Side-chain swaps in a minibinder against Cryptochrome-1

The starting design was a 63-residue, three-helix minibinder that lay against Cryptochrome-1 mainly through its second and third helices. Nothing was measured at the bench: the structures and the effects on binding were all computed.

Target sequence: MDYNVKKKHTVHWFRKGLRLHDNPSLREGLVDAKTFRCIFILDPWFAGALNVGINKWRFLLQCLSDLDASLKKLNSRLFVIKGQPAEALPKIFKMWGTTNFTFEEDPEPFGRVRDQNIKVMCREMGISVITHCTHTLYKLDKIININGGKAPMTYNLFHKLLECIEPPEEPVPTIDEDFLGGAVTPIEYDHNDIFGVPTLEELGFIEPNNLIRQNIWKGGETEALVRLQCHLERKEFIATYGKPQMTSHSLLASPTGLAPYLRFGCLSTRLFFSKLNNLYQKVNTKTI

Starting binder: MTEKEFAKEQKEKLTPSEFLNLLIILAMINEKLAKVFLEEFQEFMEDYIKEEKEEEEELEEEE

This is the structural model for those sequences.
Amino acid sequence: MDYNVKKKHTVHWFRKGLRLHDNPSLREGLVDAKTFRCIFILDPWFAGALNVGINKWRFLLQCLSDLDASLKKLNSRLFVIKGQPAEALPKIFKMWGTTNFTFEEDPEPFGRVRDQNIKVMCREMGISVITHCTHTLYKLDKIININGGKAPMTYNLFHKLLECIEPPEEPVPTIDEDFLGGAVTPIEYDHNDIFGVPTLEELGFIEPNNLIRQNIWKGGETEALVRLQCHLERKEFIATYGKPQMTSHSLLASPTGLAPYLRFGCLSTRLFFSKLNNLYQKVNTKTI
Amino acid sequence: MTEKEFAKEQKEKLTPSEFLNLLIILAMINEKLAKVFLEEFQEFMEDYIKEEKEEEEELEEEE
């Protein structure tokens, strides 16, 4: 019996969530896909003149380069698209015959309008959309609505509110070769020319002289996971033998901290919470 | 850098959802800093709720 089965051609849109671990929308997009391509849409309009924001842009480009390197290990590439989403996405969908579109949902209520407009456009083009809200542990609206439309007034009330809600979901498995099955990414010889991660210079920035000494924040998922593991190993040792308590400054803000990685989504907030929660289970067992 | 200065710095860099997310994590590991973050979050959310009400009123007037 001969019949045509519509083949699945997926585009995953990275915005924040610049990671392959704990990415359920990407993971669902890859199920039974014939082709897949991961994109990032970069609007050069927001690239700073006069080096404004150069450190943030350096970190972002490093995140994108790390993501591209990780995708290369999966026989894929990151496709950096210059332009704005509303203009770029229809062209990309037509060019690649896209059937499925996935992205991490914006947790902000205001971001919902923009994301809804993209979803409507996809529906009109016959493109299936899958999203998950995984940038934060909870949607802001959920917390406010449970508290009667108001922010919690006291810490004790806030703590009680957290006890009344379900714990965060566990992270989903990292995308690997086994999960991809036969899914492929078509890659042309001139990929770097058309879709490559730009340099700071290509965006119009001029690097100051002492950058090596000041580059304490290496962007990317790979560095984020190394930093997390190092902190957990040190804290488990200290907690086991009664050493000083973990400090939030060293974990988040110090030169070895994790805050920028959470902000760009190079580190999953659900993975971070899960690992910290497991660490605290071990500490509580020892003190009892 | 003081706890209040750190919380204000994060408030300038983060969205309300991201700030709340750090507050939830801090509530697990550092109650003192979490209380400071909650104070800053309340101000953040008062401004946010006011802006949302103004947007709802504008939409109703357009209807």

The beginning of binder helix 2 made polar contacts with target Lys16, Glu108 and His135, and its nonpolar side chains met target residues including Leu140, Phe158 and Phe273. Helix 3 ran from target Tyr155 past Met153 to Phe110. Each mutant was built on the running best, initially this design, and compared with it. All swaps refer to binder positions.

1. For the p.Glu18Arg mutant, the interface was predicted to bind far worse. In helix 2, Glu18 had formed a salt bridge with target Lys16 and a hydrogen bond to target His135. Arginine kept the histidine contact but lost the bridge, so the charge reversal beside a lysine was the likely cause. The swap was dropped.

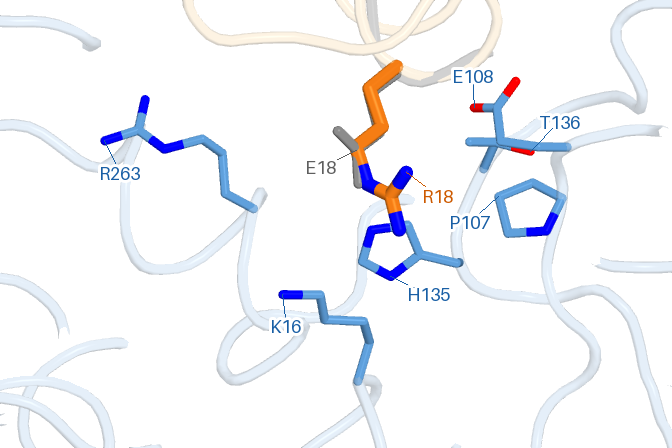
The p.Glu18Arg site with target Lys16, Glu108 and His135, showing the old side chain in gray, the new one in orange and target residues in blue. These views use one predicted model apiece and draw its polar contacts as dashes; some don't hold up in repeat predictions, and the text doesn't count them.

2. Following p.Ser17Arg, the modelled binder held the target much more weakly. Ser17, early in helix 2, had rested on target Pro107 and hydrogen-bonded to Glu108. Arginine made a salt bridge with that glutamate but came close to the target's positive Arg112, while binder Phe41 and Met45 lost touch with target Leu140. Bulk and repulsion probably outweighed the new bridge, and serine stayed.

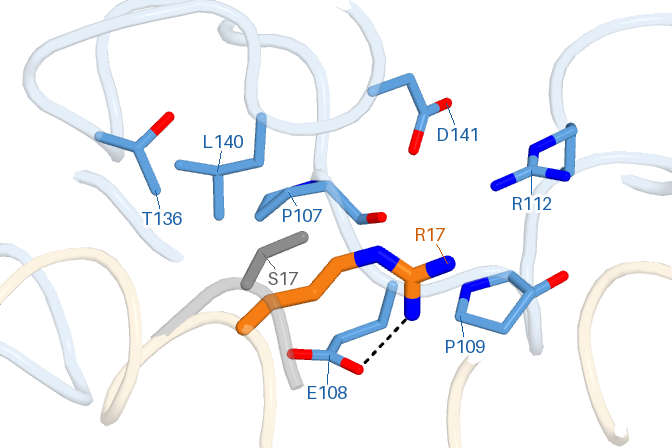
The p.Ser17Arg site with target Pro107, Glu108, Arg112 and Leu140.

3. Under p.Lys35Arg, predicted affinity held about steady. Lysine and arginine both leaned on target Tyr155 from helix 3, which suggested that either long, positive side chain could cover the ring. The starting design remained the running best.

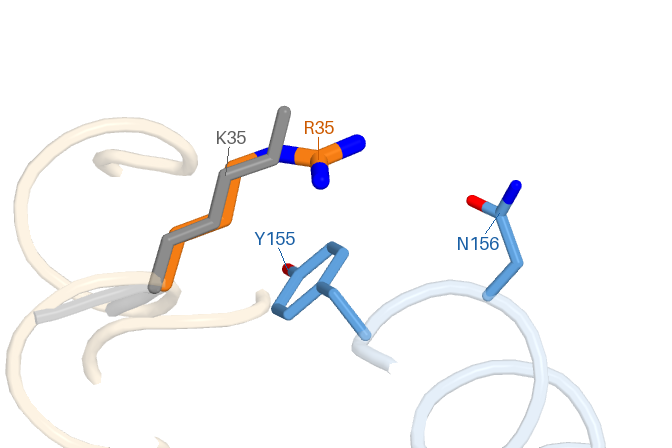
The p.Lys35Arg site with target Tyr155 and Asn156.

4. Once p.Leu20Ala was in the sequence, computed affinity was lower. Leu20 had reached from helix 2 to target Leu140, Ile143 and Phe158, whereas alanine only grazed Leu140. A methyl group was presumably too short to engage this patch, and the swap was discarded.

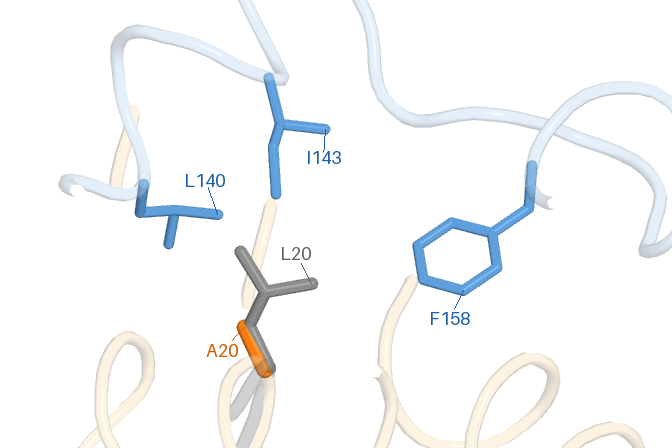
The p.Leu20Ala site with target Leu140, Ile143 and Phe158.

5. The p.Leu38Phe mutant, modelled with the target, appeared to be a stronger binder. Leu38 in helix 3 had contacted target Thr154, Tyr155 and Phe158. Phenylalanine kept those partners and added Pro152 and Met153, so the broader ring probably covered this largely nonpolar surface more fully. This mutant became the running best.

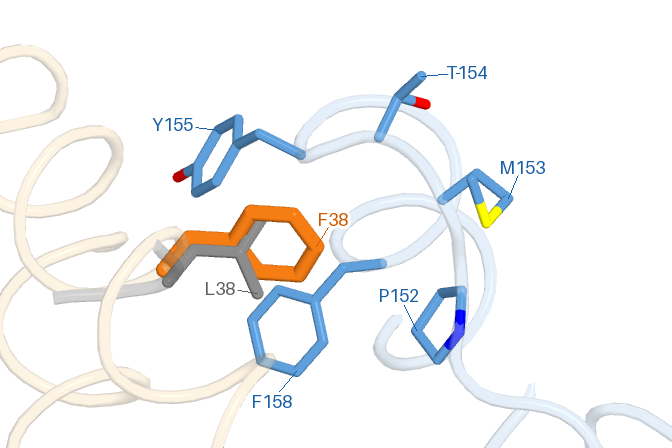
The p.Leu38Phe site with target Pro152, Met153, Thr154, Tyr155 and Phe158.

6. With p.Phe6Tyr, p.Glu18Asp, p.Ala34Pro and p.Phe41Tyr engineered in together, the binder was predicted to be a far looser partner. Previously, binder Phe6 had met target Ala253, Glu18 had paired with target Lys16, Ala34 had touched target Tyr155, and Phe41 had lain against target Leu140 and Phe158. The mutant could not be placed reliably, leaving no new contacts to interpret. Proline may have disrupted helix 3, aspartate may have fallen short of the lysine, or the added hydroxyls may have suited nonpolar sites poorly. No single swap could be blamed, and none was kept.

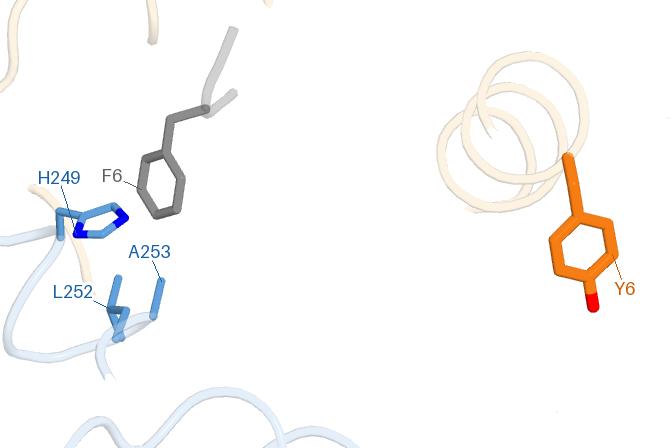
The p.Phe6Tyr site, with the mutant laid onto the earlier design's pose, beside target His249, Leu252 and Ala253.

7. For the mutant combining p.Leu14Phe, p.Ala27Met, p.Met28Ile and p.Glu55Val, the interface was predicted to bind better. In the loop before helix 2, Phe14 kept leucine's contact with target Arg263 and added Ala259. In helix 2, Ala27 had only skimmed target Tyr155 and His159, while methionine settled against both and reached Phe158 and Leu162. Binder Ile28 retained target Phe273 and Asn277 and traded Leu276 for Tyr280. In helix 3, Val55 met target Pro109, Phe110 and Val113, where the running best's glutamate had made no lasting contact. Fuller nonpolar packing plausibly explained the gain, though no swap was tested alone. All four joined Phe38 in the new running best.

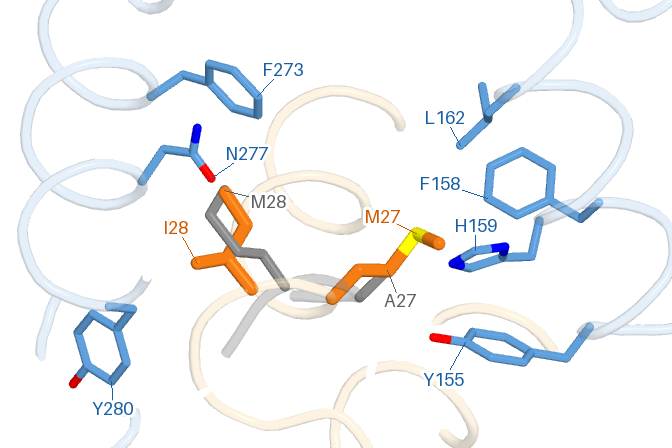
The p.Met28Ile and p.Ala27Met sites with target Tyr155, Phe158, His159, Leu162, Phe273, Asn277 and Tyr280.

8. Following p.Glu51Gln, the binder was expected to bind about as strongly as before. Glutamine in helix 3 still lay against target Pro109 and Phe110 but lacked glutamate's hydrogen bond to the Phe110 backbone. Neither that bond nor the charge seemed essential. The swap was not carried forward.

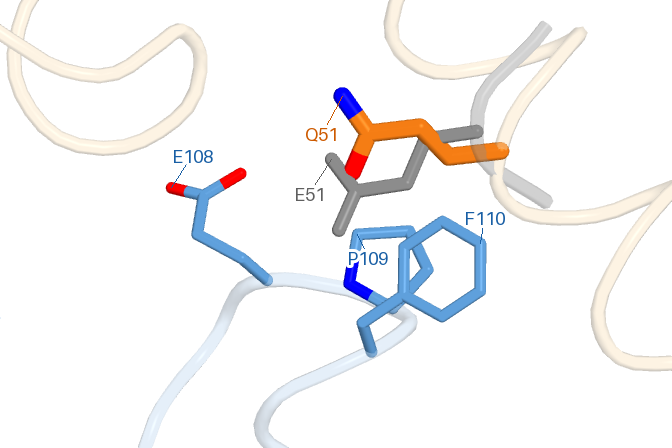
The p.Glu51Gln site with target Glu108, Pro109 and Phe110.

9. Under p.Lys13Met, computed affinity stayed roughly level. At the end of helix 1, methionine exchanged lysine's packing against target Arg263 for contact with Ala259. The hydrogen bond to target Arg263 came from the binder's backbone and survived, which may explain the tolerance. Lysine was retained.

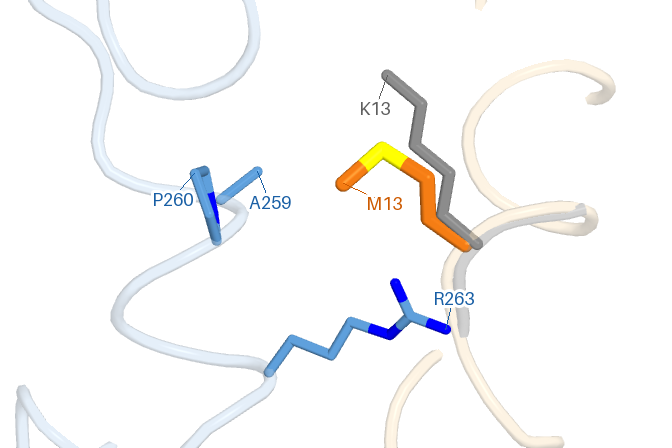
The p.Lys13Met site with target Ala259, Pro260 and Arg263.

10. Once p.Phe19Tyr was in place, predicted affinity was essentially unchanged. Although this position lay in helix 2, neither ring made a persistent contact with the target, so the hydroxyl apparently had nothing to engage. The running best stood.

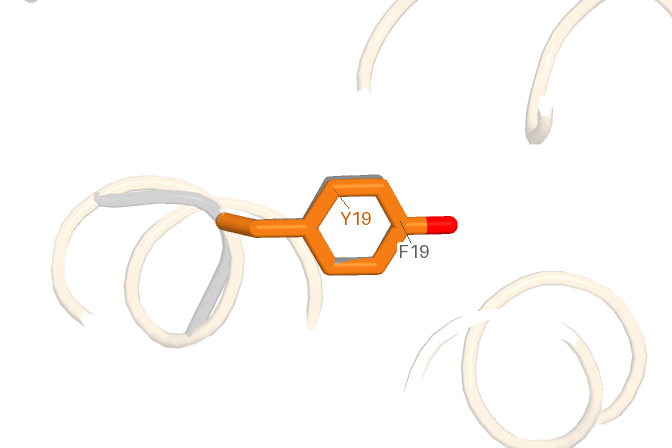
The p.Phe19Tyr site, with no target residue near enough to draw.

11. The mutant carrying p.Glu3Asp, p.Ser17Val, p.Leu26Tyr and p.Ala34Val, modelled in the complex, looked like a much weaker binder. Val17 touched target Pro107, Glu108 and Thr136 but lost serine's hydrogen bonds to Glu108. The other positions had made little or no contact in the running best. Now Asp3 brushed target His249, Tyr26 met target Ser248 and Leu252, and Val34 pressed on target Tyr155, from which binder Glu31 disengaged. Losing the bonds at position 17 was a plausible cause, but the combination left that unproven. The whole set was dropped.

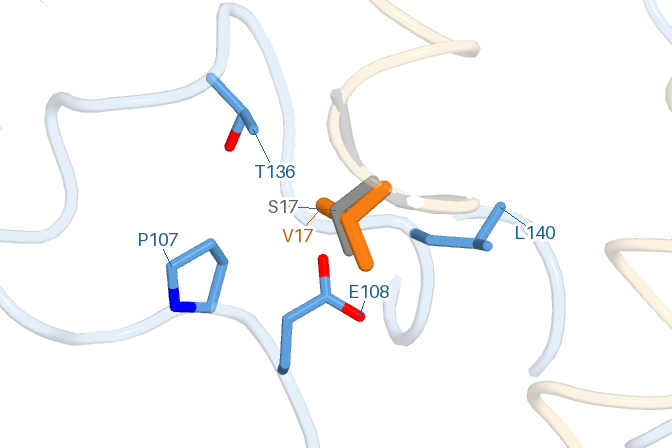
The p.Ser17Val site with target Pro107, Glu108, Thr136 and Leu140.

12. With p.Glu31Lys engineered in, the binder was predicted to be much the same partner. Glu31, at the start of helix 3, had touched and hydrogen-bonded to target Tyr155, while lysine found no stable contact. That interaction therefore seemed dispensable, and its loss alone was unlikely to explain the previous result. The swap was not adopted.

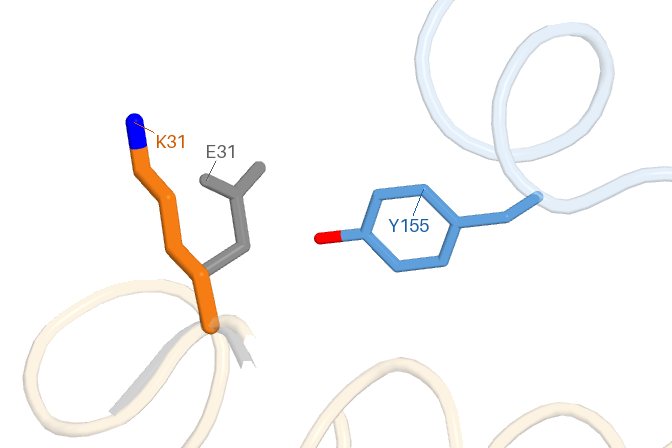
The p.Glu31Lys site with target Tyr155.

13. For the p.Leu20Gln mutant, the modelled interface bound about as well as before. Leucine's packing against target Tyr138, Leu140, Ile143 and Phe158 gave way to a hydrogen bond with the Tyr138 backbone. Unlike alanine, glutamine had the reach and a polar group to offer a substitute interaction, which may have offset the loss. Leucine stayed.

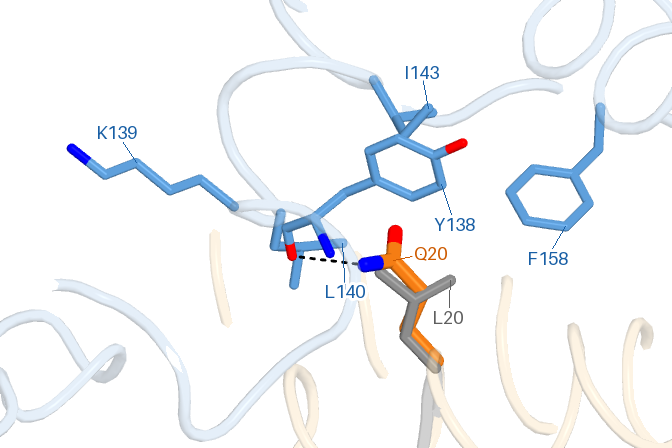
The p.Leu20Gln site with target Tyr138, Leu140, Ile143 and Phe158.

14. Following p.Pro16Lys, predicted binding was about as strong as before. At the start of helix 2, proline and lysine alike made only glancing contact with target Glu108 and Leu140. No salt bridge to the glutamate appeared, so the added charge seemed to offer little. Proline was kept.

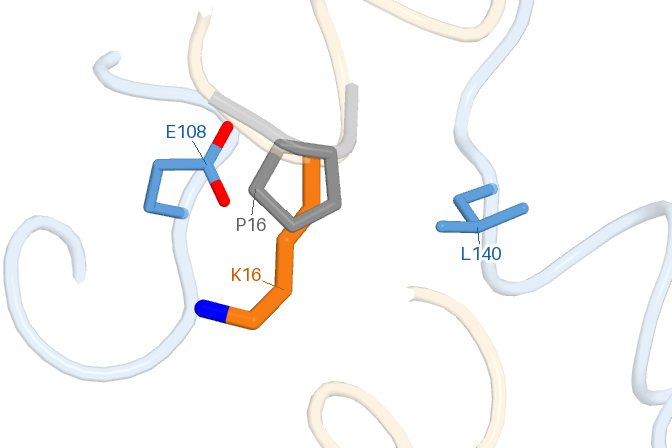
The p.Pro16Lys site with target Glu108 and Leu140.

15. Under p.Leu59Phe, expected affinity held about steady. Near the end of helix 3, neither side chain settled on the target, so the larger ring presumably had no surface to cover. The swap was left out.

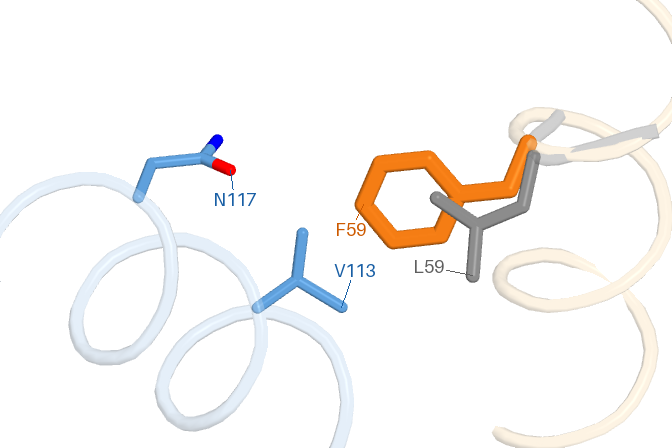
The p.Leu59Phe site with target Val113 and Asn117.

The overall best was mutant 7, which carried p.Leu14Phe, p.Ala27Met, p.Met28Ile, p.Leu38Phe and p.Glu55Val. It was predicted to bind better than the starting design, and its interface was modelled with confidence.

Final binder: MTEKEFAKEQKEKFTPSEFLNLLIILMIINEKLAKVFFEEFQEFMEDYIKEEKEVEEELEEEE

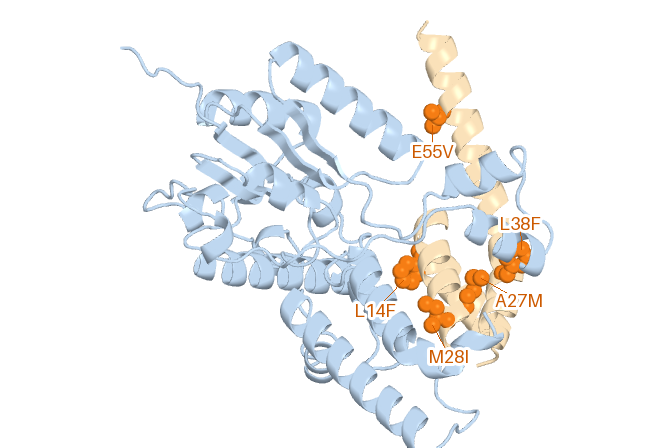
The whole final complex, with the target in pale blue, the binder in pale orange and side chains that differ from the start as orange spheres.

Taken together, the predictions favored a precise polar anchor beside broad nonpolar packing. The anchor was a small hydrogen-bonding serine at binder position 17, facing target Glu108, and a glutamate at 18, reaching target Lys16. For packing, the clearest preference was an aromatic ring at 38, across target Pro152 to Tyr155 and Phe158. Phenylalanine at 14, methionine at 27, isoleucine at 28 and valine at 55 were favored as a group. Position 20 appeared to need enough length to pack or hydrogen-bond, while positions 13, 16, 19, 31, 35, 51 and 59 tolerated the swaps tried without benefit.

The predictions argued against a positive charge at binder position 18, a bulky cation at 17 and truncation at 20. Valine at 17, aspartate at 18 and proline within helix 3 also warranted caution, though each appeared only alongside other swaps.